The target is a bacterial GAF domain-containing protein.

Target sequence: MTNDEKLNEFLDGVEGDSFREQCESMCGALREWSPHYDWVGFYWLKTDHLTLGAWSGEQATEHTRIPVSEGICGAAIREGKTVIVDDVQKDDRYLACFLSTRAEIVVPIFDKKNRLIGEIDIDSKQAGAFTDEDRQFLEALAKHVGSLKSGKA

Starting nanobody, numbered sequentially along the chain: QVQLVESGGGLVQPGGSLRLSCAASGFTFSTLLMGWFRQDPGKEREFVAALSSSGSSAAYADSVKGRFTISRDNAKNTLYLQMNNPKPEDTAVYYCARGDVGKDEDYAYLRIYWGQGTQVTVSS

Backbone model:
Amino acid sequence: MTNDEKLNEFLDGVEGDSFREQCESMCGALREWSPHYDWVGFYWLKTDHLTLGAWSGEQATEHTRIPVSEGICGAAIREGKTVIVDDVQKDDRYLACFLSTRAEIVVPIFDKKNRLIGEIDIDSKQAGAFTDEDRQFLEALAKHVGSLKSGKA
Amino acid sequence: QVQLVESGGGLVQPGGSLRLSCAASGFTFSTLLMGWFRQDPGKEREFVAALSSSGSSAAYADSVKGRFTISRDNAKNTLYLQMNNPKPEDTAVYYCARGDVGKDEDYAYLRIYWGQGTQVTVSS
């Protein structure tokens, strides 16, 4: 199955009338599609921090506002690209949210004009959980989400 | 009007050192992203280093950790990159960058102001 076909199948399952509801549906669906995705959330850019939007996981995170100077989330904003950490216990950027987290992927979201507006953040209990295949799919999803937010469906 | 003017580039031998400067004007020198990026011809711009508004928190690309140091002088509105022990792989155009937040209707986006760049060539 190509990445385009996989993305279309994923999006066909997304429900909700509002952008927030659709993002909540996406977070849940990502965890169903990929058992290693233990927590999924969307963060949206503010002045100098990221604010948590929709999410899915066993526990709420306490990191509902993350300064762009901190964490792996901040690193993705500063670098303007996806950041994969195979083992967060060995990464000094990691903001400890869940004791069980071992890996993290953070994927920036760009709008239709290719401007950075937020990110998808995913935690896993398994070290090395995120592959290049995960990166490619999530980057395609992030592009779709950025277009939705620009269009305000 | 925001202006970022890089200087200090040039030819350097491996194991030497070079200090880049970025003079900022037309804006309050701080609040979001200040950093250095670099770009080889035909490639995407790559992150090098970033520094918080106070100068107390720095981040570096893995490829330059331990060799490059970012700093700032808020009194002079100047950002610096000290390049110690440069390698041929560090050859690139180096850009000073300032992040700011723009708004489009109901959402914010990251807006980057770039300098013109300064060429660093590491030869051997």

All structures and binding effects here are computed, not measured, and may be mistaken.

## Step 1: Leu110Ile

Leu110 sits in the binder's CDR3 and has no assignable contacts, because the starting design cannot be placed reliably on the target. In our computational screen, Leu110Ile is predicted to weaken binding. The variant also lacks a dependable pose, so there are no contacts to explain the drop. The starting sequence remains the working design.

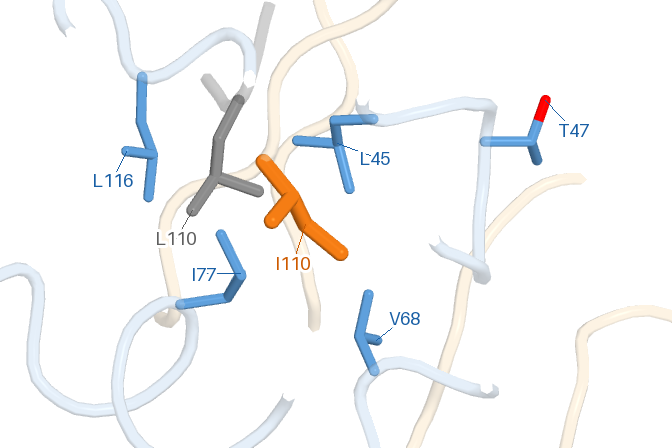
Leu110Ile near target Leu45, Val68, Ile77 and Leu116, with the old side chain gray, the new one orange and target residues blue. Throughout, dashed lines are the polar contacts of just the one model drawn; some don't hold up in repeat predictions, and the text doesn't count them.

## Step 2: Gly99Tyr

Binder Gly99, early in CDR3, has no side chain and no known contacts. Predicted affinity with Gly99Tyr is greatly improved, and this variant becomes the working design. A credible pose emerges, with Tyr99 lying against Arg78 in a target helix and hydrogen-bonding to its backbone. The ring probably supplies an anchor that glycine cannot, and may also stiffen the loop.

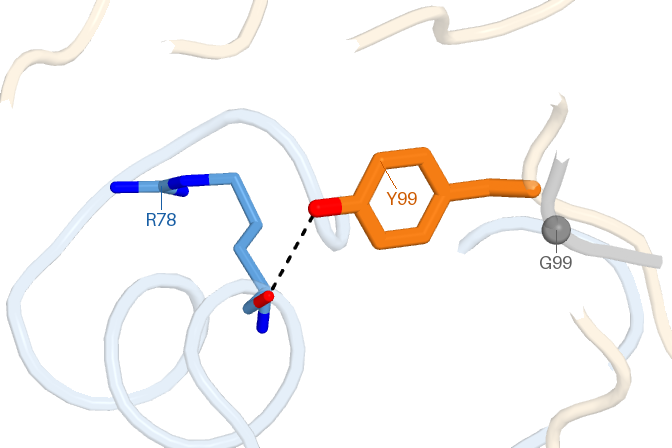
Gly99Tyr beside target Arg78.

## Step 3: Ala108Thr and Leu110Ile

In CDR3, Ala108 grazes target Leu45, Lys46, Leu116 and Ile117. Leu110 rests against target Ile77 and Leu116 and forms a backbone-to-backbone hydrogen bond with the latter. Benchmarked against the working design, the double variant ranks higher for predicted binding, and both substitutions are carried forward.

Thr108 settles onto target Leu45 and Lys46, while Ile110 trades Ile77 for Leu45 and keeps its Leu116 contacts. Elsewhere, binder Ala59 meets target Arg78, binder Arg111 meets target Arg115, and binder Lys65 forms a salt bridge with target Asp92; binder Val101 leaves Leu45. Both new side chains are beta-branched, which may favor an extended loop along the target's strands, but this step cannot divide the credit. Ile110 was unfavorable in step 1, so its effect may depend on its surroundings.

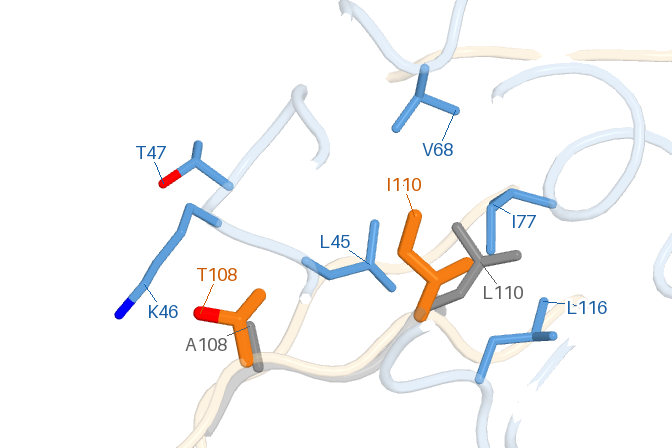
Ala108Thr and Leu110Ile among target Leu45, Lys46, Ile77 and Leu116.

## Step 4: Lys103Arg

Lys103 in the binder's CDR3 makes no lasting contact with the target. The screen predicts that Lys103Arg leaves binding about the same. Arginine finds no partner either, so exchanging one positive charge for another away from the interface probably matters little. Lys103 stays.

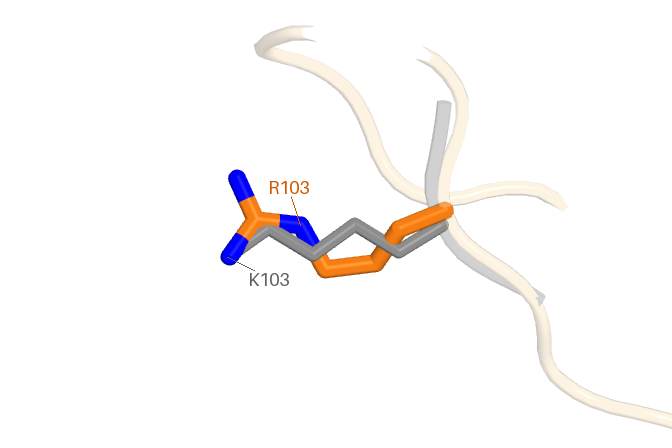
Lys103Arg, with no target residue close enough to draw.

## Step 5: Ser57Gly

Binder Ser57, in CDR2, only brushes Ser69 in a target loop. With Ser57Gly, predicted affinity is essentially unaltered. Glycine gives up that light touch, which suggests it contributes little. The working design keeps serine.

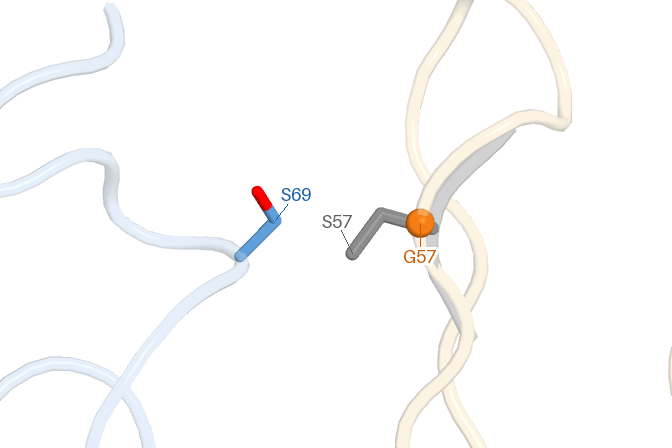
Ser57Gly near target Ser69.

## Step 6: Leu33Met and Arg111Gln

Binder Leu33 in CDR1 leans on target Arg78, and binder Arg111 in CDR3 lies against target Arg115. This pair ranks about level with the working design for predicted binding and is not kept. Met33 retains Arg78 and extends to target Val68 and Ser69, Gln111 retains Arg115, and binder Ala50 closes on Arg78. The broader contact brings no net benefit, although opposing effects of the two substitutions could be cancelling.

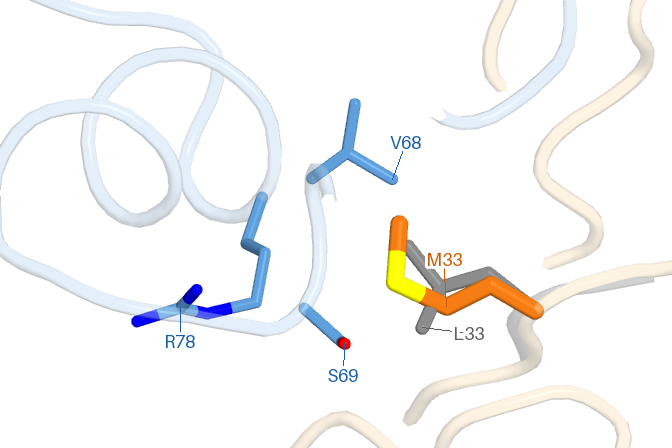
Leu33Met with target Val68, Ser69 and Arg78.

## Step 7: Val101Leu and Ile110Pro

In CDR3, Val101 touches target Thr47, while Ile110 sits against target Leu45 and Leu116 and hydrogen-bonds to the Leu116 backbone. Together, Val101Leu and Ile110Pro are predicted to weaken binding severely, and both are dropped. The binder no longer has a reliable pose. Proline is the likelier cause, since it lacks an amide hydrogen and restricts the backbone where it pairs with a target strand, but Leu101 is not tested separately.

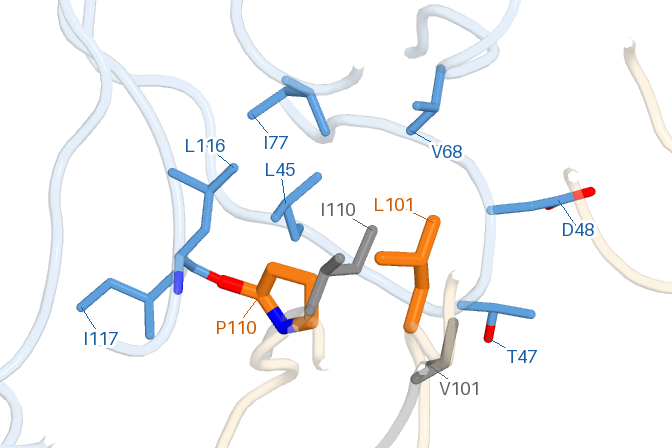
Val101Leu and Ile110Pro near target Leu45, Thr47, Ile77 and Leu116.

## Step 8: Tyr99Trp

Binder Tyr99 lies against target Arg78 and hydrogen-bonds to its backbone. Predicted affinity falls with Tyr99Trp, so tyrosine stays. Tryptophan preserves both interactions and adds a hydrogen bond to the backbone of target Ile77, while binder Glu105 reaches target Ala153. These contacts do not explain the loss; the larger ring may simply fit less comfortably against the helix.

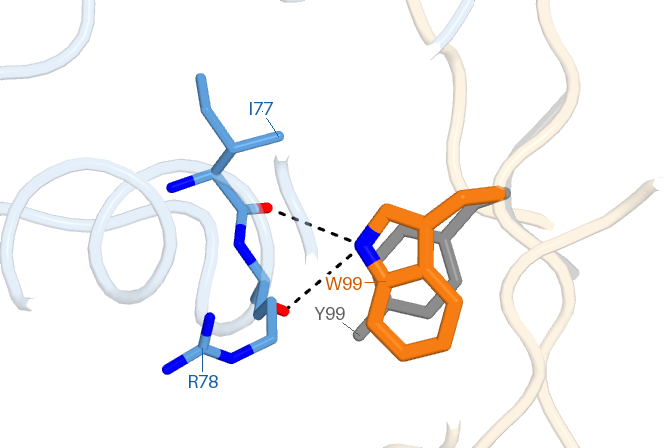
Tyr99Trp beside target Ile77 and Arg78.

## Step 9: Ala50Asn and Ile110Leu

Ala50 in CDR2 skims target Arg78, and Ile110 in CDR3 contacts target Leu45 and Leu116. Against the working design, this variant ranks far lower for predicted binding and is set aside.

Asn50 still only skims Arg78. Leu110 keeps the backbone bond to Leu116 but loses the side-chain packing. Binder Lys65 also loses its salt bridge to target Asp92, and binder Val101 leaves target Thr47. Leucine's different branching may loosen the fit, or polar asparagine may be poorly accommodated; the pair cannot tell us which.

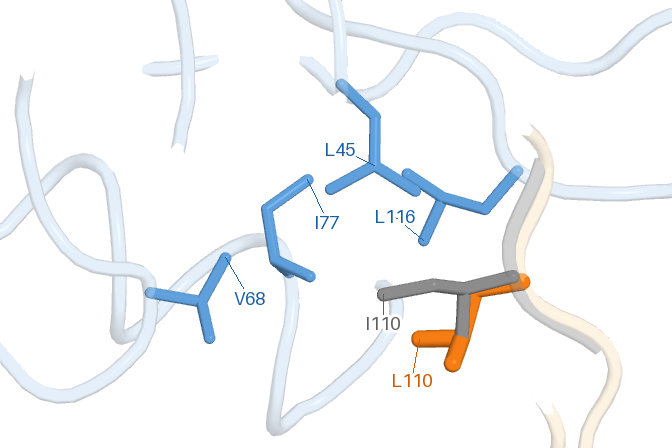
Ile110Leu among target Leu45, Val68, Ile77 and Leu116.

## Step 10: Tyr107Asp

Tyr107 in CDR3 hydrogen-bonds to target Asp111 and nestles against that residue, Ile117, Lys149 and Ser150, spanning strand and helix. In the screen, Tyr107Asp is predicted to weaken binding, and it is not adopted. Asp107 forms a salt bridge with Lys149, and binder Thr108 gains packing and a backbone hydrogen bond at target Thr47, but the ring's contacts disappear. An exposed charge pair probably cannot replace that broad coverage, and target Asp111 may repel the new carboxylate.

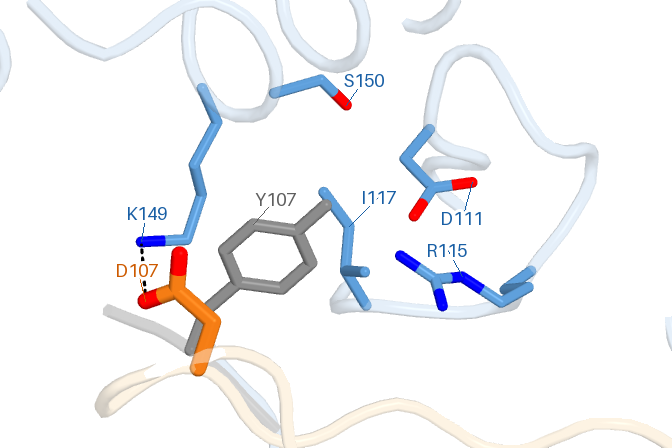
Tyr107Asp with target Asp111, Ile117, Lys149 and Ser150.

## Step 11: Ser57Ile

Ser57 in CDR2 makes only glancing contact with target Ser69. Predicted affinity for Ser57Ile is about unchanged, and serine remains. Isoleucine presses against target Ser69 and Glu70, but these polar residues probably offer little reward for a hydrophobic side chain. With glycine also tolerated, position 57 looks peripheral.

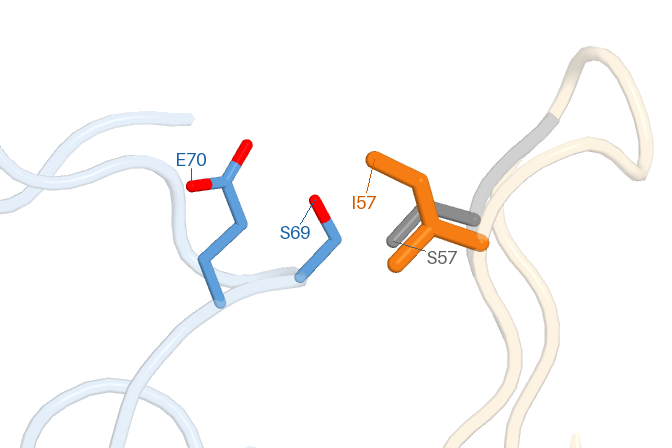
Ser57Ile beside target Ser69 and Glu70.

## Step 12: Ser52Asn and Tyr107Glu

Ser52 in CDR2 lightly touches target Ser69, while Tyr107 in CDR3 covers target Asp111, Ile117, Lys149 and Ser150. The double variant ranks below the working design for predicted binding and is discarded.

Asn52 remains at the margin of Ser69. Glu107 lies along Lys149 and forms a salt bridge with it, and binder Asp104 gains one with target Lys113, but tyrosine's other contacts are gone. The resemblance to step 10 points to the missing ring, though Asn52 may contribute.

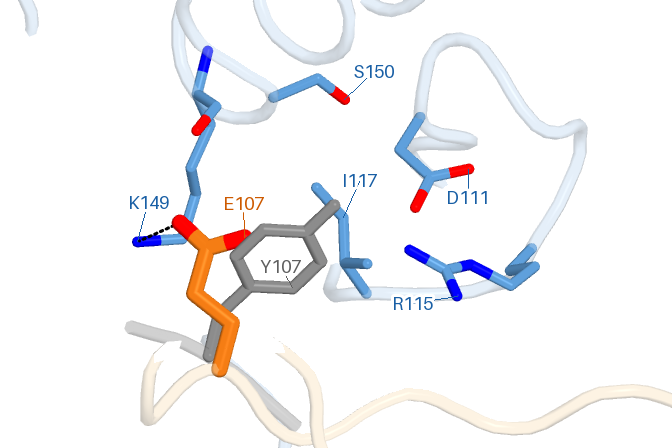
Tyr107Glu with target Asp111, Ile117, Lys149 and Ser150.

## Step 13: Tyr99Gln and Tyr109Ala

Both tyrosines are in CDR3: Tyr99 engages target Arg78, and Tyr109 rests against and hydrogen-bonds to target Arg115. The screen predicts much weaker binding for this pair, so both tyrosines stay. No trustworthy pose remains. Aromatic rings suit the long, flat-tipped side chain of arginine, and removing both plausibly releases the loop from helix and strand together. Their separate shares are unknown.

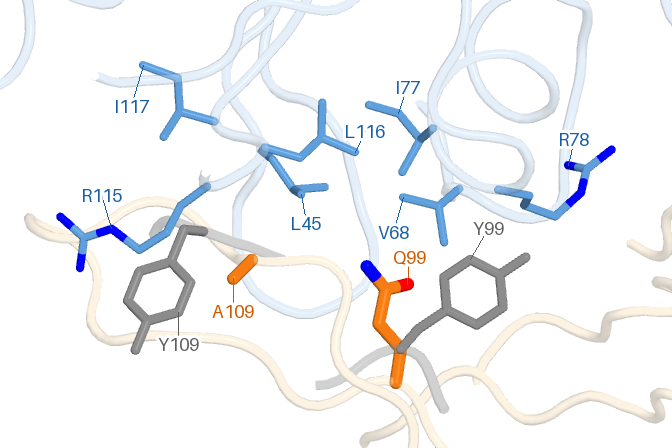
Tyr99Gln and Tyr109Ala near target Ile77, Arg78, Arg115 and Leu116.

## Step 14: Ile110Phe

Binder Ile110 fits against target Leu45 and Leu116, with its backbone bonded to Leu116. Predicted affinity drops sharply with Ile110Phe, which is not kept. Phenylalanine retains those interactions and also reaches target Val68 and Ile77, so the contacts alone do not account for the result. The rigid ring may crowd this hydrophobic patch or strain the adjoining backbone.

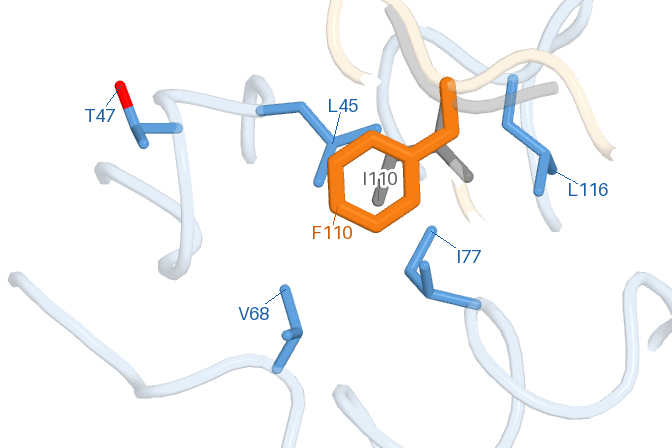
Ile110Phe among target Leu45, Val68, Ile77 and Leu116.

## Step 15: Thr108Ser and Arg111Glu

In the binder's CDR3, Thr108 contacts target Leu45 and Lys46, and Arg111 contacts target Arg115. This variant ranks roughly equal to the working design for predicted binding and does not replace it. Ser108 and Glu111 keep the same partners, and binder Ile110 gains target Val68. Serine may be an adequate small hydroxyl-bearing substitute for threonine. Glu111 forms no salt bridge with Arg115, which may be why reversing the charge shows no net benefit.

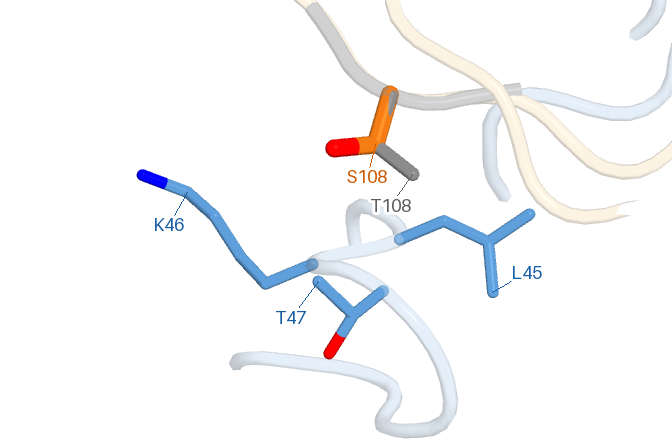
Thr108Ser beside target Leu45, Lys46 and Thr47.

## Step 16: Ile110Ala

Binder Ile110 combines side-chain contact with target Leu45 and Leu116 and a backbone bond to Leu116. Ile110Ala is predicted to weaken binding, so isoleucine stays. The backbone bond survives, but the packing is lost, as is binder Val101's contact with target Thr47. Alanine probably leaves the patch underfilled. Taken with phenylalanine, this suggests a preference for intermediate size.

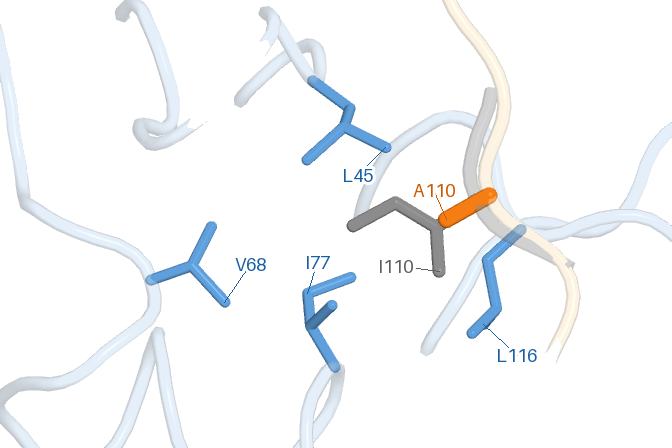
Ile110Ala among target Leu45, Val68, Ile77 and Leu116.

## Step 17: Tyr99Trp and Thr108Ala

In CDR3, Tyr99 holds target Arg78, and Thr108 sits against target Leu45 and Lys46. Predicted affinity for the pair is badly compromised, and neither substitution is retained. Trp99 again lies on Arg78 and bonds to the Ile77 and Arg78 backbone, while Ala108 keeps Leu45 but loses Lys46. The decline exceeds that of Tyr99Trp alone, suggesting that threonine's fuller contact with this strand matters.

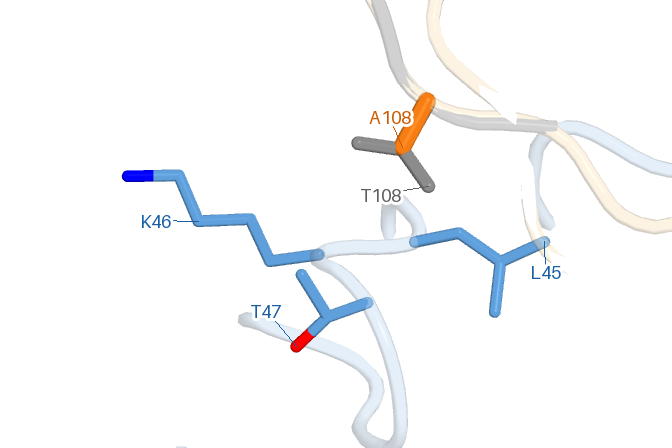
Thr108Ala beside target Leu45, Lys46 and Thr47.

## Step 18: Thr108Ala and Ile110Ala

Binder Thr108 and Ile110 both rest on target Leu45, with Thr108 also touching Lys46 and Ile110 touching Leu116. Compared with the working design, the double alanine variant ranks far lower for predicted binding and is not kept. Ala108 merely grazes target Leu45, Lys46, Thr47, Leu116 and Ile117, and Ala110 retains only its backbone bond. The loss is larger than for Ile110Ala alone, again implying that Thr108 contributes.

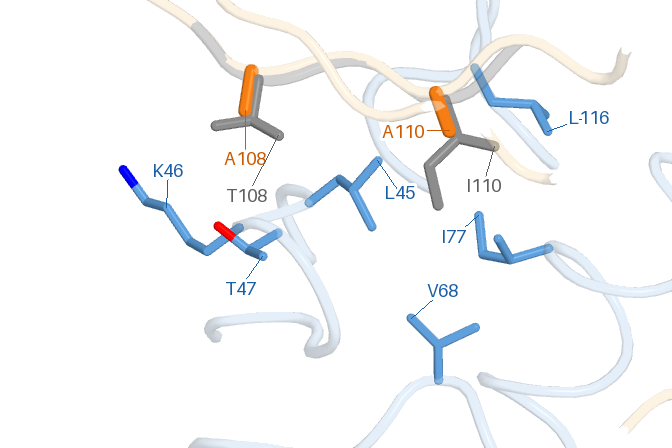
Thr108Ala and Ile110Ala among target Leu45, Lys46, Ile77 and Leu116.

## The resulting design

The best design is the one from step 3, carrying Gly99Tyr, Ala108Thr and Leu110Ile. It is predicted to bind far better than the start, with moderate confidence in the modelled interface.

Final sequence: QVQLVESGGGLVQPGGSLRLSCAASGFTFSTLLMGWFRQDPGKEREFVAALSSSGSSAAYADSVKGRFTISRDNAKNTLYLQMNNPKPEDTAVYYCARYDVGKDEDYTYIRIYWGQGTQVTVSS

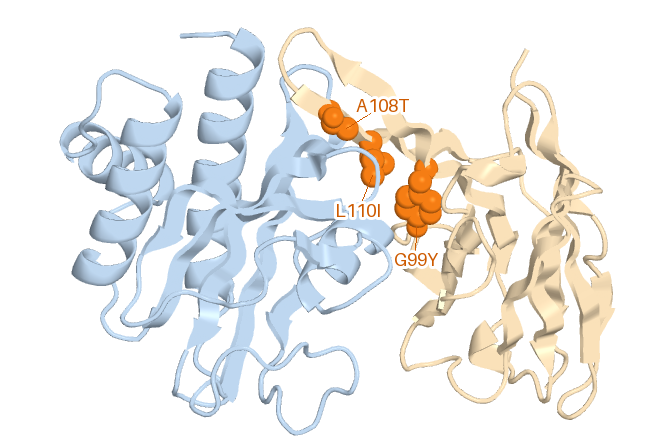
The final complex, with the target pale blue, the binder pale orange and side chains that differ from the start as orange spheres.

## What this target wants

The predictions favor a CDR3 that grips both the helix bearing target Arg78 and the strands bearing Leu45 and Leu116. At binder position 99 they prefer tyrosine to glycine or tryptophan. Position 110 does best with isoleucine, a medium-sized hydrophobic side chain on a backbone free to pair with target Leu116. Position 108 favors threonine, with serine apparently tolerated. Position 107 favors tyrosine across target Asp111, Ile117, Lys149 and Ser150. Tyr109 against target Arg115 also seems worth keeping, though it is never changed alone.

Supporting contacts in the model include binder Leu33, Phe37, Phe47 and Ala59 around target Arg78 and Glu79, and binder Val101 on target Thr47. Salt bridges join binder Lys65, Asp104 and Asp106 to target Asp92, Arg115 and Lys152, respectively. Binder positions 57 and 103, and probably 33 and 111, tolerate the substitutions tried without predicted gain.

The predictions argue against acidic residues at binder position 107, alanine at 108, and alanine, phenylalanine or probably proline at 110. They also discourage adding bulk just to make contacts: Trp99 and Phe110 each touch more of the target, yet both are predicted to bind less well than the residues they replace.